# Designing a minibinder against an S4 domain protein

A surface rich in arginine and lysine sets a binder an awkward chemical problem. These side chains are long, flexible and comfortable in water, and the greasy patches between them need covering without burying a charge that has no partner. Such a surface is found on our target, an RNA-binding S4 domain-containing protein from Pseudomonadota.

Target sequence: MPASHSQTAPGATQRLDLWLWYARLFKTRRLAAHAVQGGKVHLNDQRVKAAHVVRVEDALSVSRSGYTLRLTVRALPLRRGPAAEAEQCYEETAASRAQRETVAEQQRLAAACMPRSAERPTRQGRRELRRLRGRE

The starting design is an 86-residue minibinder with four helices: HELDFSEEEMEEILEEAGGENAFSVFLKLYMMLYERHPGASAEELLEKLRRAVEHYRPLFIRYGYSEEEIERALREFVRIVREVNQ

Backbone model:
Amino acid sequence: MPASHSQTAPGATQRLDLWLWYARLFKTRRLAAHAVQGGKVHLNDQRVKAAHVVRVEDALSVSRSGYTLRLTVRALPLRRGPAAEAEQCYEETAASRAQRETVAEQQRLAAACMPRSAERPTRQGRRELRRLRGRE
Amino acid sequence: HELDFSEEEMEEILEEAGGENAFSVFLKLYMMLYERHPGASAEELLEKLRRAVEHYRPLFIRYGYSEEEIERALREFVRIVREVNQ
């Protein structure tokens, strides 16, 4: 049965910027190309150009806010399909997933720990909040 | 009422966000508002955030965020901030 939504043949390649967009790791192809050109994406631990190709089993790292996404290419999709299809294109390392989940929790806590009353906080109230957070 | 973020500034934020979910973007925007408005209440900051998201909704869409993702993330973000302040 042909793989109508991906390429899995030995030696098959796809442009890195296109793959990143198809795998839904960037919201648009332009954003993917920009990230590669800016050094936020490494292929097999090397900085590459956006037009560089990827193969199944290549290792990628993608810089994110607060962590580095690390994954192995598992398929070369022929289109940008739904999220479930895109998730099949790669396998994220357990360490990367754990770090990503930690950062997500830290973001929720940061939003929750920046309280302001419906009224302006007093100088004492701001001092108390800083003491509880342990930061300035 | 003036917006806190120019279109150029929003484009830079969304480009840097690249593949981050909408909640992460809203957190970044909220933190910027927090720093820029030291006397504002949480409700004032949430209103500024909501106004910016509504004004720049077409830009979010262009940068690949769906209407559903925007609405869900904003609702969750507002809920979290309000729970701390109630």

All structures and outcomes here are computer predictions, and none has been checked by experiment. Each mutant adds several substitutions to the best design so far and is compared with it. Substitutions are always in the binder, and target residues are identified as such.

1. Changing Gly18 to Leu and Tyr34 to Trp gives a mutant that scores below the starting design. Gly18, in helix 1, shares a backbone hydrogen bond with the target's Lys27, while Tyr34, in helix 2, lies against the target's Met114 and Arg116. The mutant has no reliable placement on the target. Both substitutions add bulk, so crowding at either site is plausible.

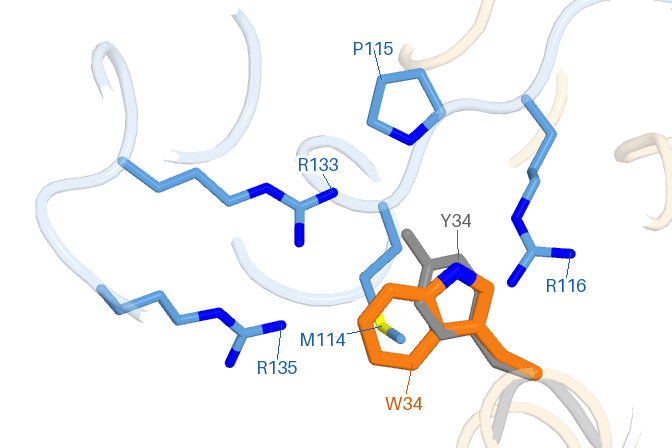
Tyr34 to Trp, overlaid on the earlier pose near target Met114, Pro115 and Arg116, with the old side chain gray, the new one orange and target residues blue. Throughout, dashed lines are the polar contacts of just the one model drawn; the text counts only contacts that most of the models share.

2. With Gly19 to Asp and Ser24 to Gln, the design scores below the starting one. Gly19, in the loop after helix 1, only grazes the target's Leu25, Phe26 and Arg64, and Ser24 in helix 2 hydrogen-bonds to the target's Gln107. Again the binding mode becomes uncertain. Aspartate may lack the flexibility this turn needs, or glutamine may be too long for serine's place.

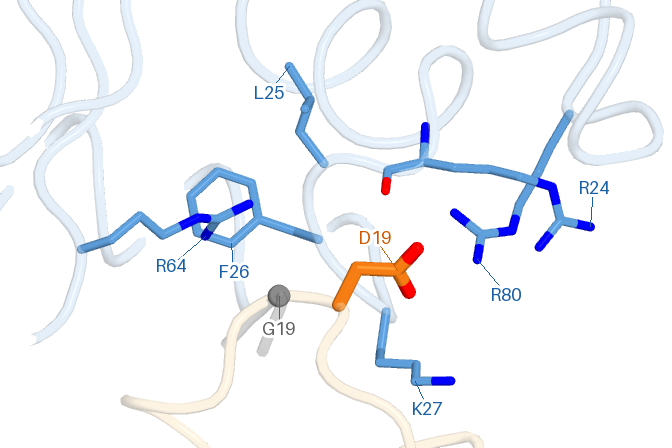
Gly19 to Asp, with target Leu25, Phe26, Lys27 and Arg64.

3. Glu15 to Ile, Met31 to Gln, Ala73 to Met and Val84 to Ala together score far above the starting design, and all four are carried forward. In helix 1, Glu15 hydrogen-bonded to the target's His34; isoleucine gives up that bond but rests on both His34 and the target's Leu31. Gln31 in helix 2 still meets the target's Met114, and in helix 4 Ala84 still meets the target's Ala112, while position 73 makes no lasting contact. The binder's Glu20 also settles against the target's Ser65. Covering a leucine with a nonpolar side chain is an attractive explanation, but no single substitution can claim the gain.

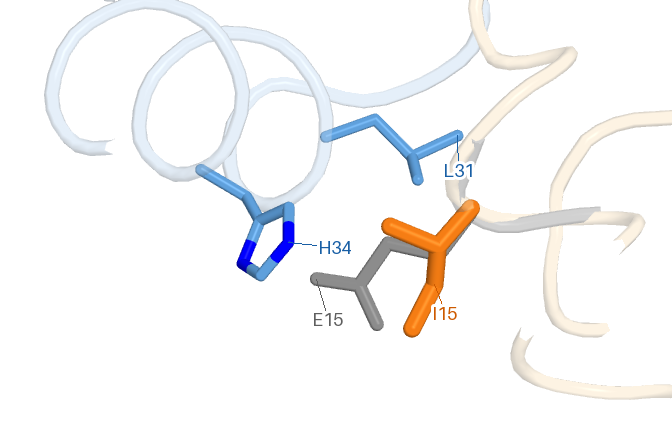
Glu15 to Ile, with target Leu31 and His34.

4. The pairing of Leu14 to Val with Tyr65 to Trp scores below the best design so far. Position 14 in helix 1 skims the target's Leu31 either way, and both rings at position 65, in the loop after helix 3, lean on the target's Lys27. The contacts do not explain the drop, though valine is generally less comfortable in a helix than leucine.

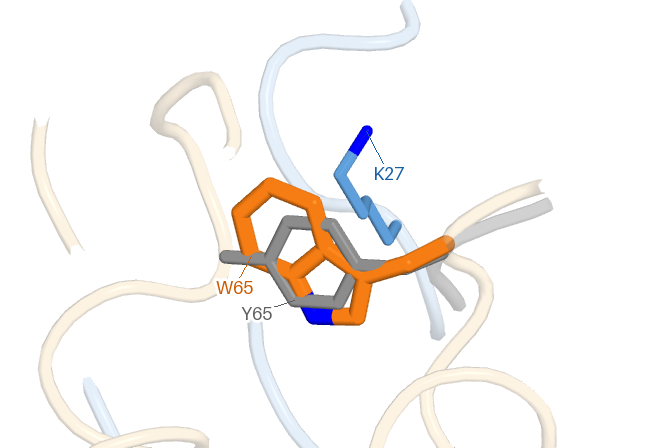
Tyr65 to Trp, with target Lys27.

5. This mutant combines Tyr30 to His, Tyr34 to Trp, Glu69 to His and Val81 to Ala, and it scores far below the best design so far. The two helix 2 tyrosines covered the target's Met114, with Tyr34 also hydrogen-bonding to the backbone of the target's Pro115. In helix 4, Glu69 formed a salt bridge with the target's Lys27 and Val81 touched the target's Ala111. No dependable complex emerges, perhaps because a charge pair and several packing contacts are disturbed at once.

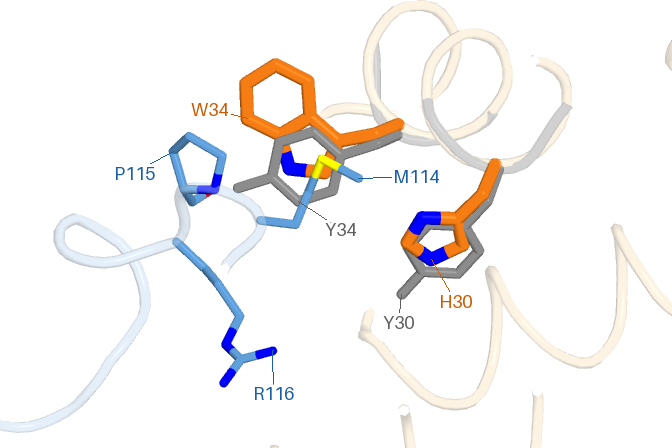
Tyr34 to Trp and Tyr30 to His, overlaid on the earlier pose near target Met114, Pro115 and Arg116.

6. Ser24 to Gly plus Phe77 to Lys scores far below the best design so far. Ser24 supplied the hydrogen bond to the target's Gln107, and Phe77 in helix 4 sat on the target's Ala111. The prediction no longer settles on a placement. Glycine tends to loosen a helix, and lysine brings a charge to a nonpolar contact on an already positive target, so either could be responsible.

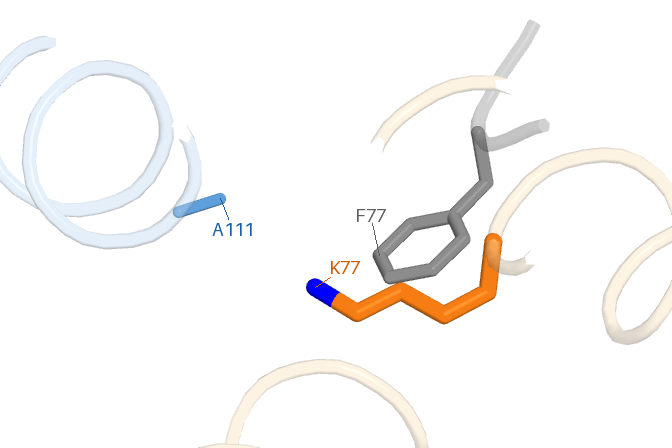
Phe77 to Lys, with target Ala111.

7. Substituting Asn21 to Asp and Leu45 to Met yields a score above the best design so far, and both stay. Neither position 21, in the loop before helix 2, nor position 45, in helix 3, keeps steady contact with the target before or after. The reason is therefore unclear, although extra negative charge could suit a basic partner, and aspartate often stabilizes the start of a helix.

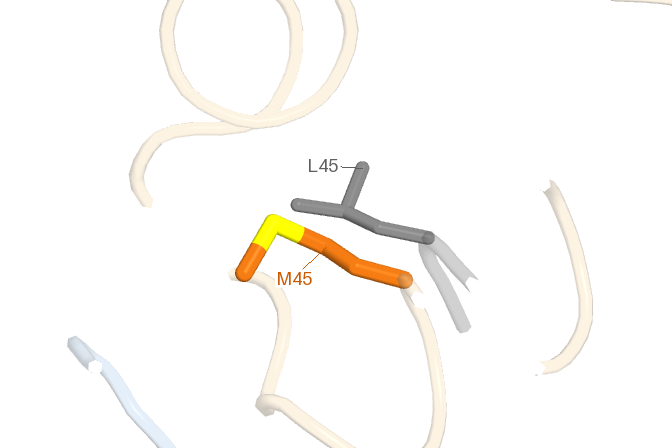
Leu45 to Met, with no target residue near enough to draw.

8. When Leu14 to Ile accompanies Glu20 to Lys, the mutant scores far below the best design so far. Leu14 hardly reaches the target's Leu31, but the loop residue Glu20 lies against the target's Arg64 and Ser65 and hydrogen-bonds to the latter's backbone. The new complex is too uncertain to read. Reversing a charge beside an arginine is the likelier cause, though isoleucine cannot be cleared.

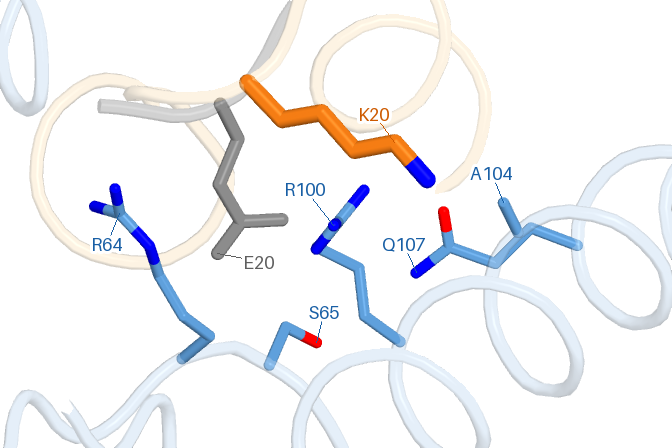
Glu20 to Lys, with target Arg64, Ser65, Arg100 and Gln107.

9. Glu16 to Gln, Gly18 to Asn, Glu69 to Gln and Glu76 to Ala, taken together, score far below the best design so far. Glu16 in helix 1 formed a salt bridge with the target's Lys40, as Glu69 and Glu76 in helix 4 did with the target's Lys27 and Arg108. Neutral replacements cannot make those charge pairs, and asparagine adds a side chain where Gly18 meets the target's backbone. Any of this could explain why no convincing pose remains.

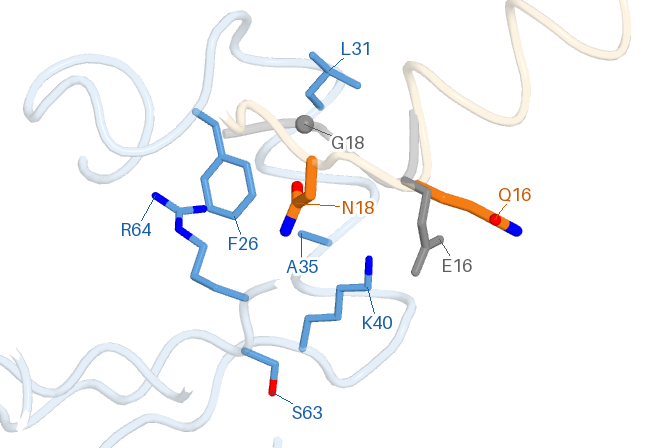
Gly18 to Asn and Glu16 to Gln, overlaid on the earlier pose near target Phe26, Leu31, Lys40 and Arg64.

10. A mutant carrying Glu16 to Ser and Gly19 to Phe scores below the best design so far. Phenylalanine turns glycine's glancing contacts into real packing on the target's Phe26 and Arg64. However, the short, neutral serine loses hold of the target's Lys40, and the binder's Glu20 stops packing on the target's Ser65. The new aromatic contact apparently does not make up for what is lost.

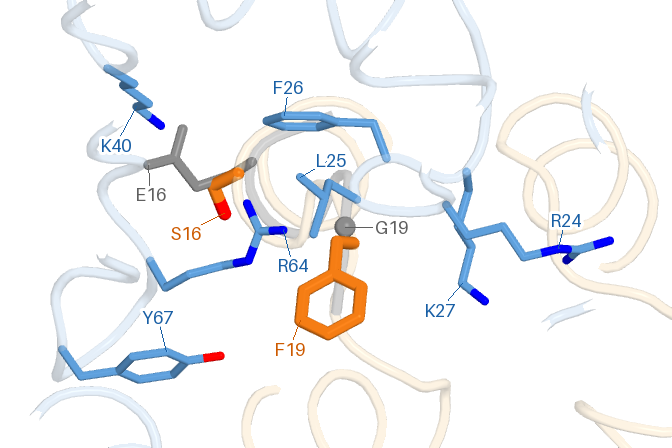
Gly19 to Phe and Glu16 to Ser, with target Phe26, Lys40 and Arg64.

11. Here the substitutions are Gly18 to Ala and Glu69 to Val, and the result scores far below the best design so far. Both original residues engage the target's Lys27, one through the backbone and one through a salt bridge, and the mutant finds no trustworthy pose. Valine cannot pair with a charge, and even alanine's methyl may obstruct a close backbone approach. The two effects cannot be separated.

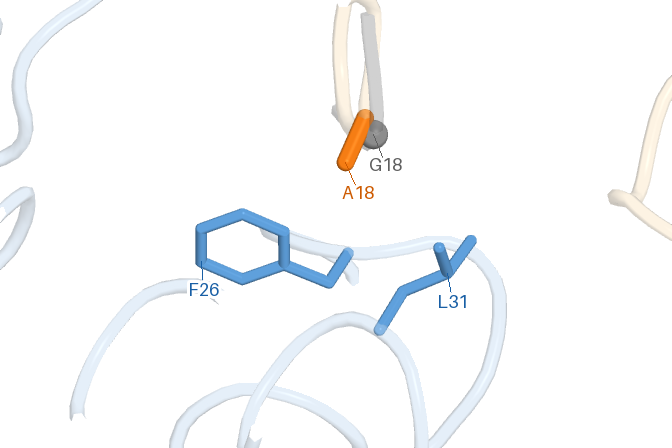
Gly18 to Ala, with target Phe26 and Leu31.

12. Ile15 to Glu, Arg36 to Lys, Ile80 to Val and Ala84 to Val score below the best design so far as a group. Glu15 keeps contact with the target's Leu31 and trades the target's His34 for a salt bridge to its Arg30. Position 36 in helix 2 still has no steady partner. In helix 4, both valines keep the earlier contacts, 80 with the target's Arg108 and Ala112 and 84 with Ala112, and the binder's Asn85 gains a hydrogen bond to that alanine's backbone. New polar bonds evidently do not guarantee improvement. Positions 15 and 84 both revert here, hinting that one or both mattered in mutant 3.

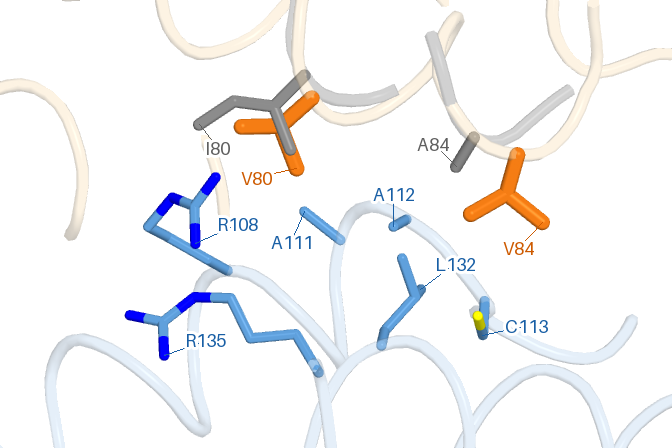
Ala84 to Val and Ile80 to Val, with target Arg108, Ala111 and Ala112.

13. With Ile15 to Leu and Tyr63 to Phe, the mutant scores about level with the best design so far, which stays in place. Leu15 keeps the target's His34 but no longer packs on the target's Leu31, which position 63 in helix 3 continues to cover. This suggests that Tyr63 contributes through its ring and has little need of its hydroxyl.

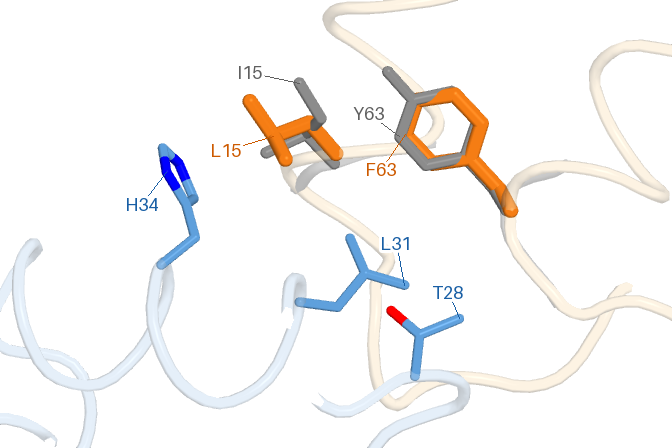
Tyr63 to Phe and Ile15 to Leu, with target Thr28, Leu31 and His34.

14. The combination of Gly18 to Gln, Glu20 to Ala, Tyr63 to Leu and Val81 to Phe scores far below the best design so far. The binder shifts on the target. Gln18 rests on the target's Phe26 in place of the backbone bond to its Lys27, Ala20 lets go of the target's Arg64 and Ser65, and Leu63 only brushes the target's Leu31. Phe81 leaves the target's Ala111 for its Met114 and Arg116, which the binder's Tyr34 loses. The binder's Leu27 and Asn85 pick up contacts with that same pair, but the rearrangement seems a poor exchange for the original anchors.

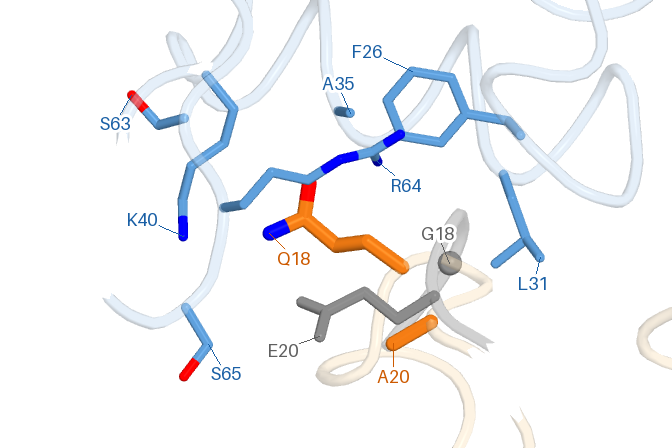
Gly18 to Gln and Glu20 to Ala, with target Phe26, Leu31, Arg64 and Ser65.

15. Making Glu20 to Arg alongside Ile80 to Gln leaves the design scoring far below the best so far. Glu20 lay against the target's Arg64 and Ser65, and Ile80 against the target's Arg108 and Ala112. As with lysine at position 20, the docking becomes unreliable, consistent with repulsion from Arg64. A polar amide in isoleucine's packing role may also contribute.

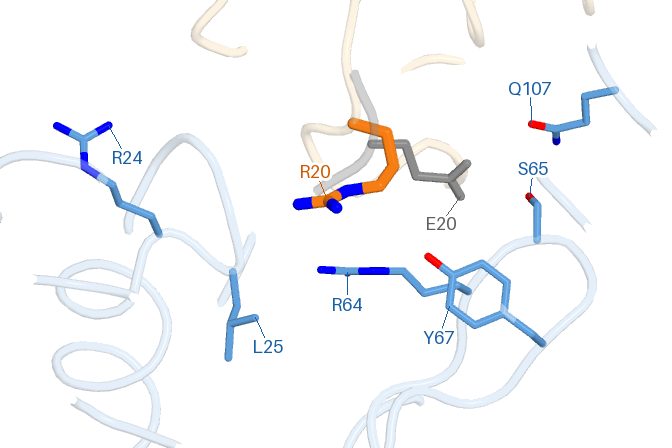
Glu20 to Arg, with target Arg64, Ser65 and Gln107.

16. Glu16 to Val and Tyr65 to Arg produce a score below the best design so far. Valine loses both the salt bridge and the backbone hydrogen bond to the target's Lys40, and Arg65 scarcely meets the target's Lys27. An aromatic ring can lie along a lysine's carbon chain, whereas arginine brings a like charge, so both substitutions plausibly cost something.

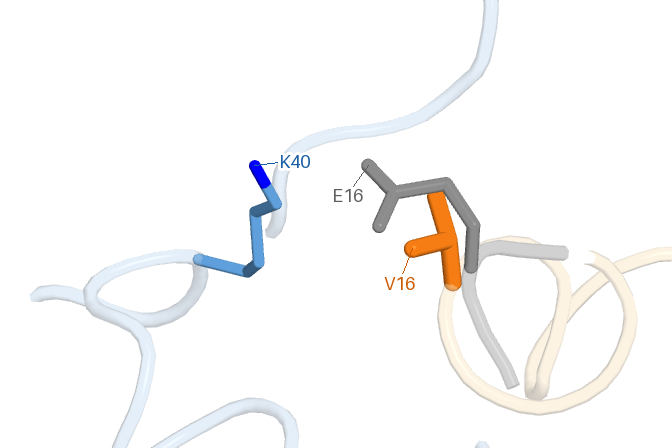
Glu16 to Val, with target Lys40.

17. For Ile15 to Thr with Ser24 to Ala, the score is essentially unchanged, and neither is adopted. Threonine, branched like isoleucine, still packs on the target's Leu31 and His34. Alanine loses the hydrogen bond to the target's Gln107, and the binder's Glu20 eases off the target's Ser65. Serine's bond thus looks dispensable, so its loss alone is unlikely to explain mutants 2 and 6.

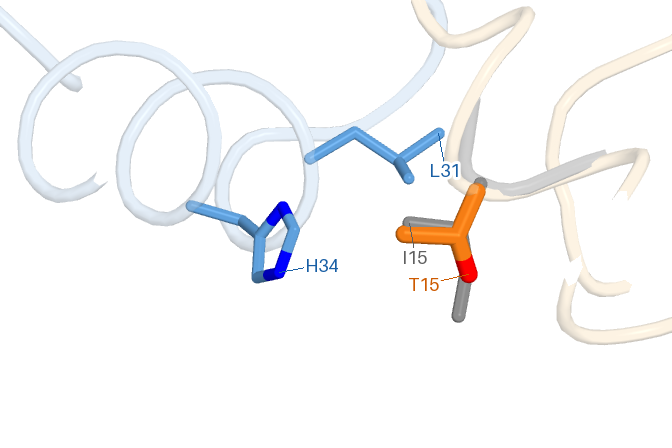
Ile15 to Thr, with target Leu31 and His34.

18. Asp4 to Gly together with Arg50 to Glu scores above the best design so far, and both are kept. Position 4 in the opening loop and position 50 in helix 3 have no steady target contact in either version, so the interface offers no direct explanation. The pair makes the binder one charge more negative, which may suit this target.

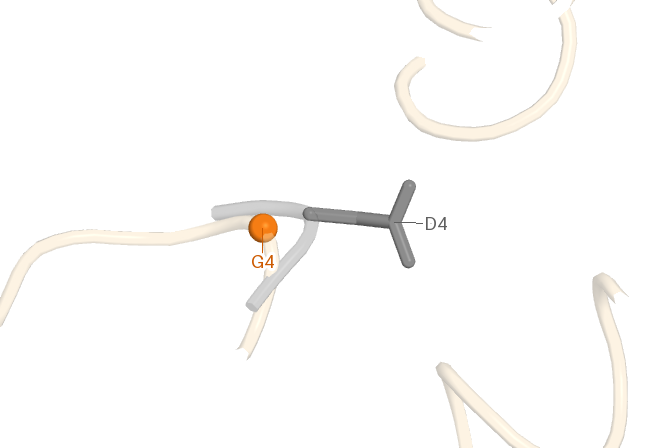
Asp4 to Gly, with no target residue near enough to draw.

Mutant 18 is the best design overall, carrying the substitutions from mutants 3 and 7 as well as its own. It scores far above the start, and its interface is predicted with confidence.

Final sequence: HELGFSEEEMEEILIEAGGEDAFSVFLKLYQMLYERHPGASAEEMLEKLERAVEHYRPLFIRYGYSEEEIERMLREFVRIVREANQ

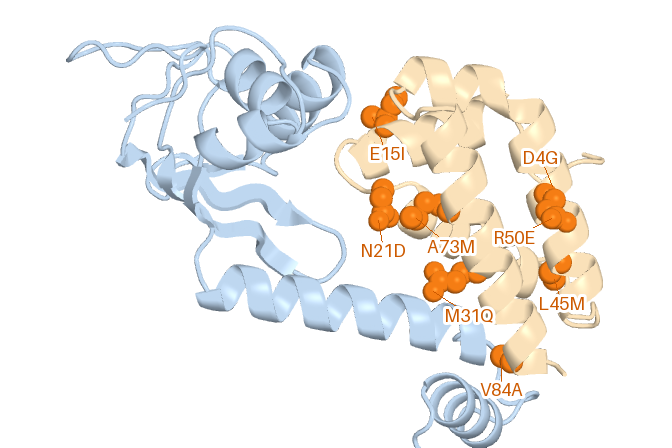
The final complex, with the target pale blue, the binder pale orange and side chains that differ from the start as orange spheres.

## What this target wants

Because substitutions always came in groups, these preferences are inferences. The predictions favor acidic side chains facing the target's basic ones: Glu16 with Lys40, Glu69 with Lys27, Glu76 with Arg108, and Glu20 beside Arg64 and Ser65. They also favor glycine at binder position 18, where the two backbones meet, and at neighboring position 19.

Between the charges, the predictions favor closely fitted packing. The target's Leu31 and His34 accept Ile, Leu or Thr at binder position 15, with a Tyr or Phe ring at 63 over Leu31. Tyr65 lies on the target's Lys27, and Tyr30, Gln31 and Tyr34 cover the target's Met114. The target's helix from Gln107 to Ala112 is met by the binder's Phe23, Leu27, Phe77, Ile80, Val81 and Ala84, with a small Ser or Ala at 24.

The changes to avoid, as far as these predictions go, are positive charge at binder positions 20, 65 or 77, removal of the interface glutamates, any side chain at 18, and larger rings at 34, 65 or 81. Away from the interface, a modest shift toward negative charge accompanied two of the predicted gains.